The binder covers a surface of the archaeal HicA toxin made up of two helices, a pair of strands and the loops around them. HicA is the toxic partner in a toxin-antitoxin system, and the binder is an 85-residue miniprotein with three helices.

Target sequence: MDTRTLIQYTLLCKREAGTSMAQKTRDGLKLKNVIKALERLNNVTIRRGANHPYVAFREAYPVPCPIAASTDARRMVVPWVKEAMGYQNSNQIYQALRNGEWN

Starting binder: DEEDEDYDEFYDRNFEDARELMMEALEMVEEYFEFAGENGRKGDEEAFEHILRWIEKLLELNGVDPKVREEFLRQFRELFERFKR

In silico complex, binder last:
């Protein structure tokens, strides 16, 4: 599958899914818990995205982190926290996102 | 949700993994464009290169074919060039 076709397909999938108040990420984490954990991080702001119910931004860090039912938190949010915050333990991050609080 | 099999940072590779990763990468880039436009940062090439590096690492870790990765990154650069005008 070429990249141009994949981009077109991605846009169709987003349109059909719509923006919803889904309760969980693609990999099964409660959106509220993911948000609660991210809100505890220094200089992280959560706001509504253009195409996602939530997007995390960290001051002075260019990569935004969309958070929605379409988001795989293990694949996308955990690495975002590692890179943006300098944490080293992926499992610790994942558990915080799942539980909505840090140890 | 963690009662099932638990995978490390690697996932089983198949054709659906590449598509899903590119969908998520496109979603992140779209939010970047919206945020950058709102904050007057449409020409920030350093930030965009950082985003591309991050996406490339994600695709590589998940075994996406190098030719597909290169073409996808080329398309993202084309989008960025149109965006910053």

All structures here are computed, and each change in binding comes from how a structure prediction model scores the variant's interface, not from experiment. Every swap is made in the binder and compared with the baseline, the best design up to that point.

## Y32K

Y32K is predicted to weaken binding. In the starting design, this tyrosine on the binder's first helix rests against P64 in a target loop. The lysine variant cannot be placed reliably, so its contacts are unknown. A flat ring probably suits the proline better than a flexible, charged chain does.

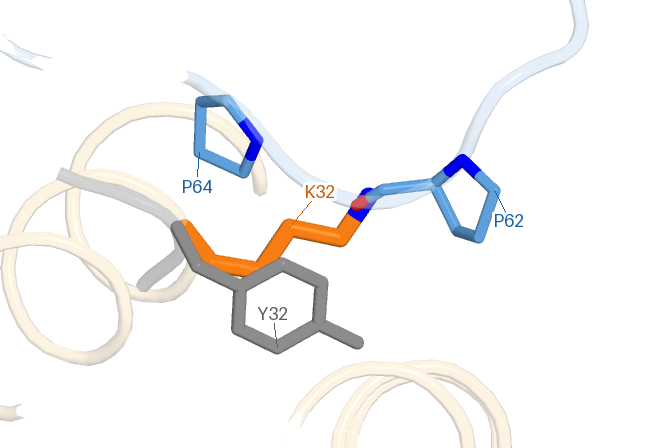
Y32K beside target P62 and P64, with the old side chain in gray, the new one in orange and target residues in blue. Here and below, any dashes link polar atoms that lie close in one sampled model; only those that persist from model to model count as bonds in the text.

## E24K

The E24K variant is inferior by the score. E24, also on the first helix, hydrogen-bonds to the backbone of target D72 and touches M76, but sits close to D72's negative charge. Lysine might seem a natural remedy, yet it yields no dependable model of the complex. Reversing the charge is evidently not enough.

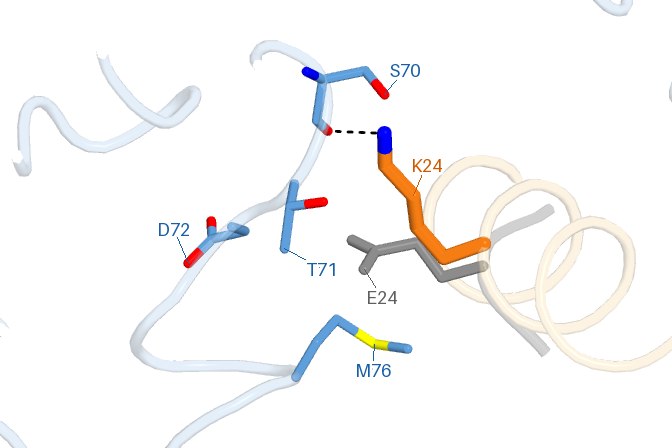
E24K with target S70, T71, D72 and M76.

## M28R

M28R is expected to be a much weaker binder. The methionine reaches from the first helix to a nonpolar patch formed by target V63, P64 and P66. With arginine, the binder's position becomes uncertain, plausibly because the patch offers nothing to compensate a buried charge.

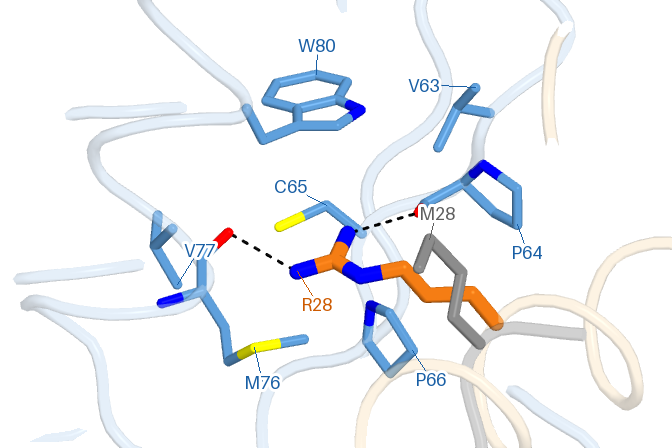
M28R among target V63, P64, P66 and nearby residues.

## E27W

Swapping in tryptophan, E27W, is predicted to weaken binding. The first-helix glutamate lies against target K14 and H52 and accepts a hydrogen bond from S70. No trustworthy arrangement emerges for the variant. Tryptophan is bulky and cannot act as that acceptor, and either property could be responsible.

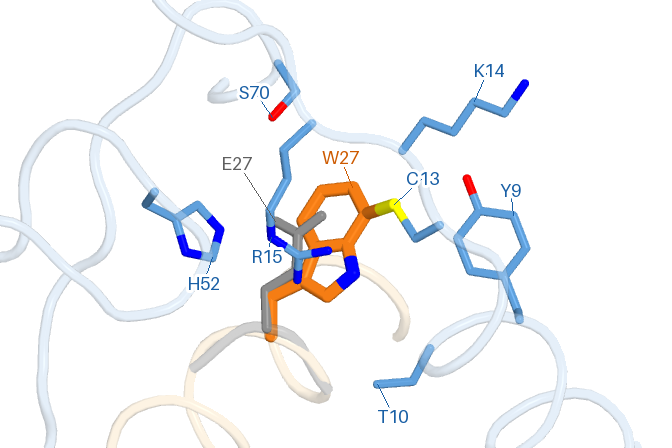
E27W near target K14, H52 and S70.

## E31D

By the score, E31D is inferior. E31 on the first helix hydrogen-bonds to the target backbone at A50, N51 and H52 and to the H52 side chain, while nestling against G49, V55, P64 and P66. The variant's placement is unresolved. Aspartate keeps the charge but is one carbon shorter, so it may fall short of this loop.

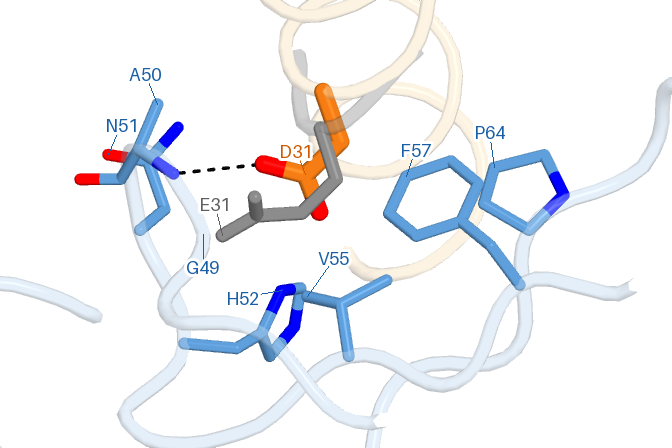
E31D at the target loop from G49 to H52.

## I51W

I51W is predicted to weaken binding sharply. This isoleucine on the binder's second helix fits against target P62 and V63. Tryptophan leaves the model without a convincing complex, which suggests that the space is too tight for its double ring.

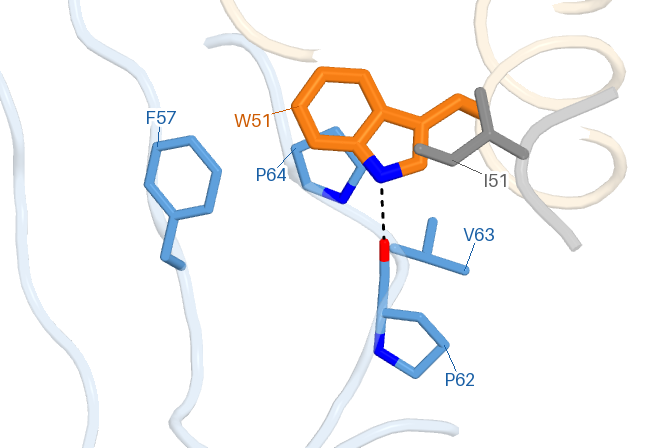
I51W with target F57, P62, V63 and P64.

## E24N

E24N is expected to be a stronger binder. Asparagine keeps the glutamate's hydrogen bond to the target D72 backbone and its contact with M76, adds a bond to the S70 backbone, and removes the like charge beside D72. Together with the lysine result, this suggests that the loop prefers a short, neutral hydrogen-bonding partner. E24N becomes the baseline.

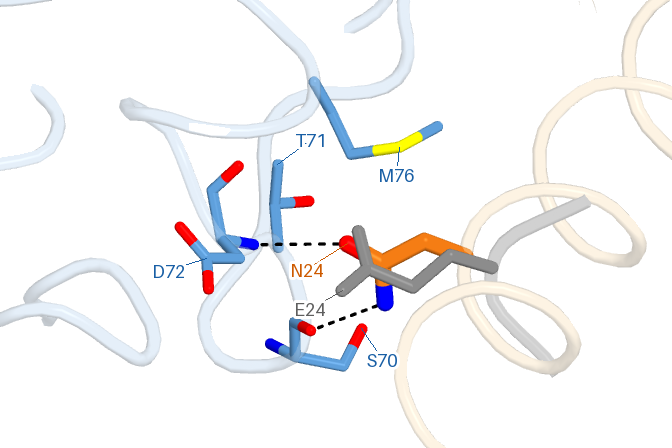
E24N with target S70, T71, D72 and M76.

## L21F

Added to E24N, L21F is far inferior by the score. The first-helix leucine leans on R75 in a target helix. With phenylalanine, the model cannot settle on a binding position. A rigid ring may be harder to accommodate at this spot.

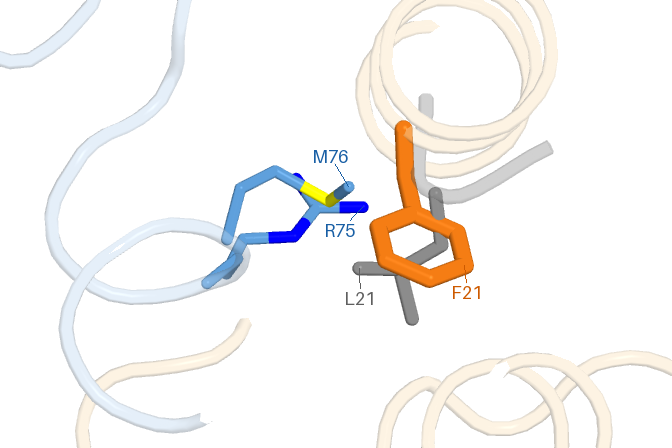
L21F beside target R75 and M76.

## L79V

L79V is predicted to weaken binding. Neither residue at this position on the binder's third helix makes a lasting target contact. Elsewhere, binder E30 loses a salt bridge to target K14, and binder E71 leaves target T3. The effect appears indirect, perhaps because valine is smaller and less suited to a helix.

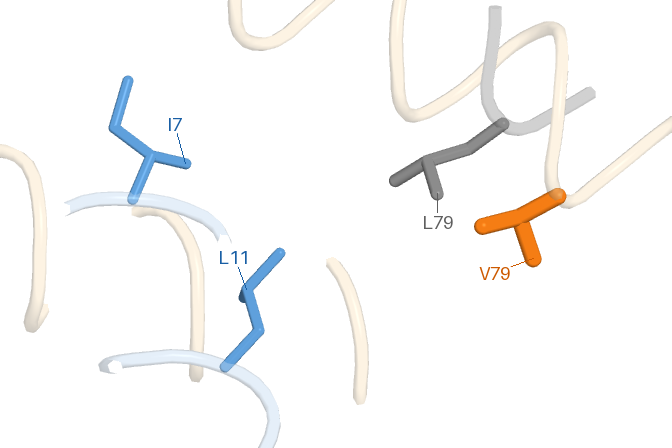
L79V near target I7 and L11.

## F76W

The F76W variant is expected to be a weaker binder. The third-helix phenylalanine has no consistent contact with the target, and tryptophan only grazes target I7. Meanwhile, binder I51 parts from target V63, and binder W54 from target P79. The larger ring may disturb how the binder's helices sit together.

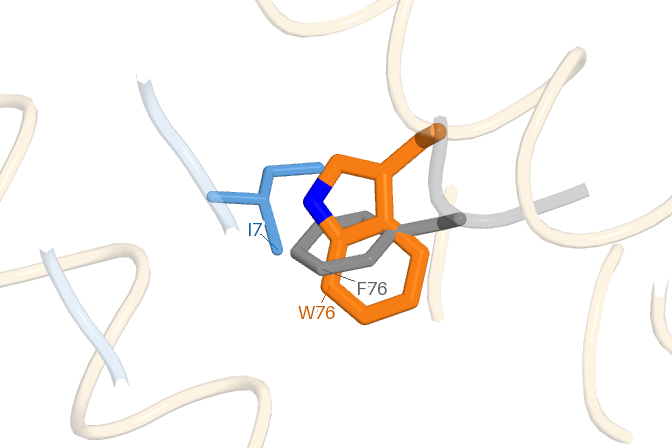
F76W near target I7.

## N24Y

N24Y is inferior by the score. Tyrosine still touches target M76, but trades asparagine's backbone bonds at S70 and D72 for a backbone bond and packing at P66. The binder shifts, and its R19, E27 and W54 lose contacts with target L6, S70 and M76, respectively. The ring is probably too long to engage the original loop, so asparagine stays.

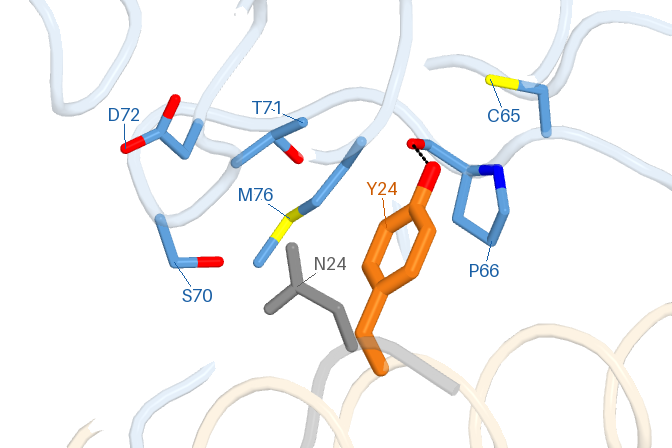
N24Y with target P66, S70, D72 and M76.

## W54V

A large loss of binding is predicted for W54V. In the baseline, this second-helix tryptophan spans target V63, M76, P79, W80 and E83, whereas valine reaches only V63. Other contacts rearrange, with binder L58 meeting target P79 and binder R19 leaving target L6. Valine seems too small to cover this largely hydrophobic surface.

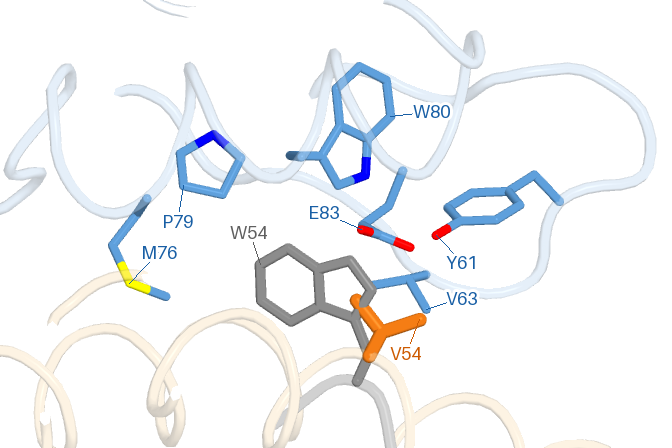
W54V facing target V63, M76, P79, W80 and E83.

## W54F

W54F is predicted to strengthen binding. Phenylalanine gives up the contact with target M76 but keeps V63, P79, W80 and E83, and binder L58 gains a contact with P79. A single ring apparently supplies the coverage valine lacks while fitting more easily than tryptophan. The baseline is now E24N/W54F.

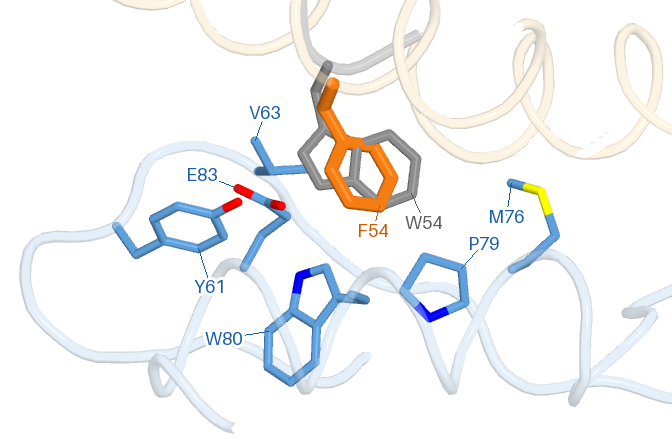
W54F facing target V63, M76, P79, W80 and E83.

## L21F with E24N/W54F

On this baseline, L21F is expected to be a weaker binder. Leucine only brushes target R75 and M76, while phenylalanine sits firmly against both. Binder E20, M23 and M28 also gain contacts, with target R26, C13 and M76, respectively. These gains do not explain the result, a reminder that more contact need not mean a better interface.

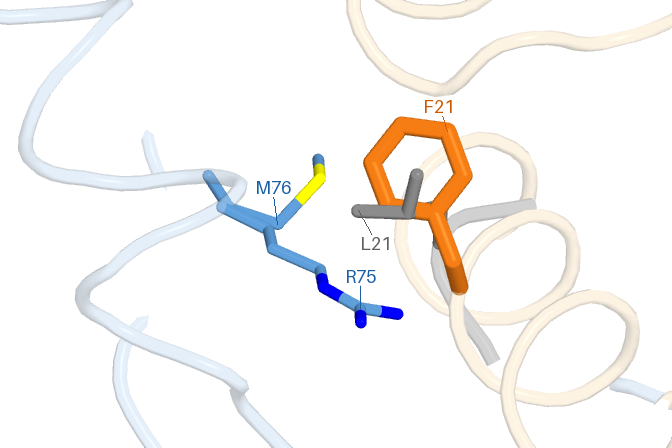
L21F beside target R75 and M76, with the old binder superimposed on the new pose.

## M28P

The score rates M28P far inferior. Of methionine's target partners V63, P64 and P66, proline retains only P66. Some contacts form elsewhere, but binder N24 loses its bond to the target S70 backbone, and binder E31 and I51 lose packing on target A50 and V63, respectively. Proline probably both underfills the patch and distorts the first helix, since it lacks a backbone hydrogen to donate.

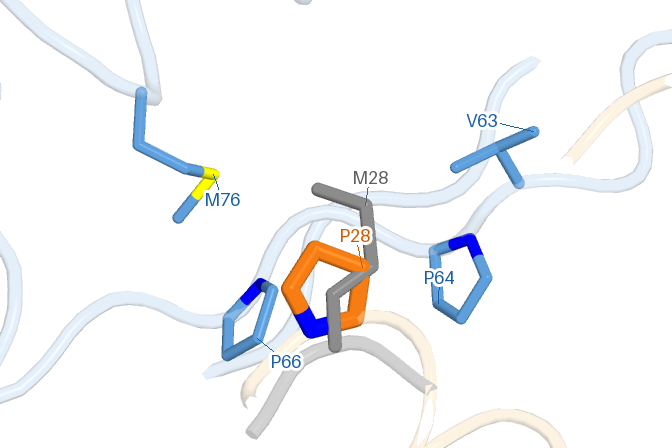
M28P with target V63, P64, P66 and M76, with the old binder superimposed on the new pose.

## H50Q

H50Q is superior by the score. The second-helix histidine touches target Y61 and P62, and glutamine touches only P62. A flexible side chain may sit more comfortably against this loop, though the contacts alone do not account for the gain. The swap is kept.

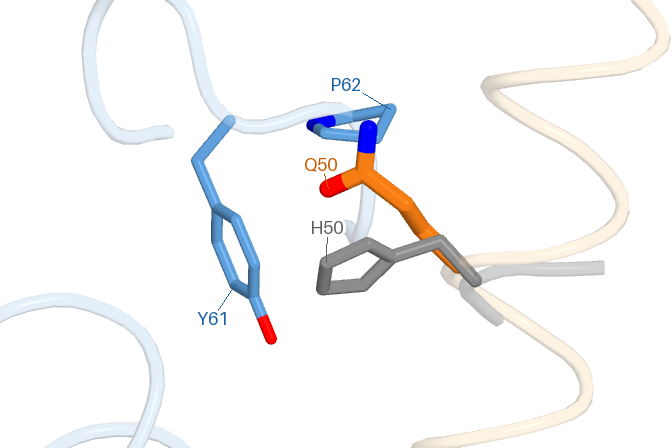
H50Q beside target Y61 and P62, with the old binder superimposed on the new pose.

## What the target favors

The best design is E24N/H50Q/W54F. It is expected to be a much stronger binder than the starting design, and its interface is modelled with confidence.

Final binder: DEEDEDYDEFYDRNFEDARELMMNALEMVEEYFEFAGENGRKGDEEAFEQILRFIEKLLELNGVDPKVREEFLRQFRELFERFKR

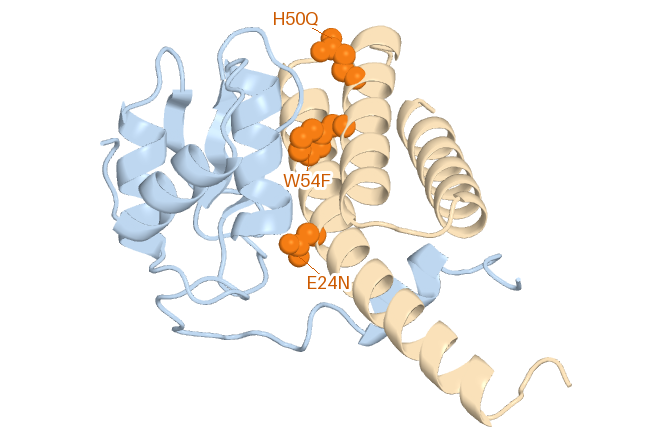
The final complex, with the target in pale blue, the binder in pale orange and the side chains that differ from the start as orange spheres.

Along the binder's first helix, the predictions favor polar side chains matched in length to the target's loops. These are asparagine at 24 for the S70 and D72 backbone, glutamate at 27 for S70, and glutamate at 31 for the loop from A50 to H52.

The target's nonpolar stretch from P62 to P66 is best served by binder M28, Y32 and I51, with glutamine preferred to histidine at 50. At binder position 54, phenylalanine is the favored way to bridge target V63 and the helix carrying P79 and W80.

The predictions argue against positive charge at binder positions 24, 28 and 32, proline at 28, and shortening to aspartate at 31 or valine at 54 or 79. They also disfavor added bulk at 21, 24, 27, 51 and 76. Overall, they reward side chains that fit their site in size and polarity, even when a larger one would touch more of the target.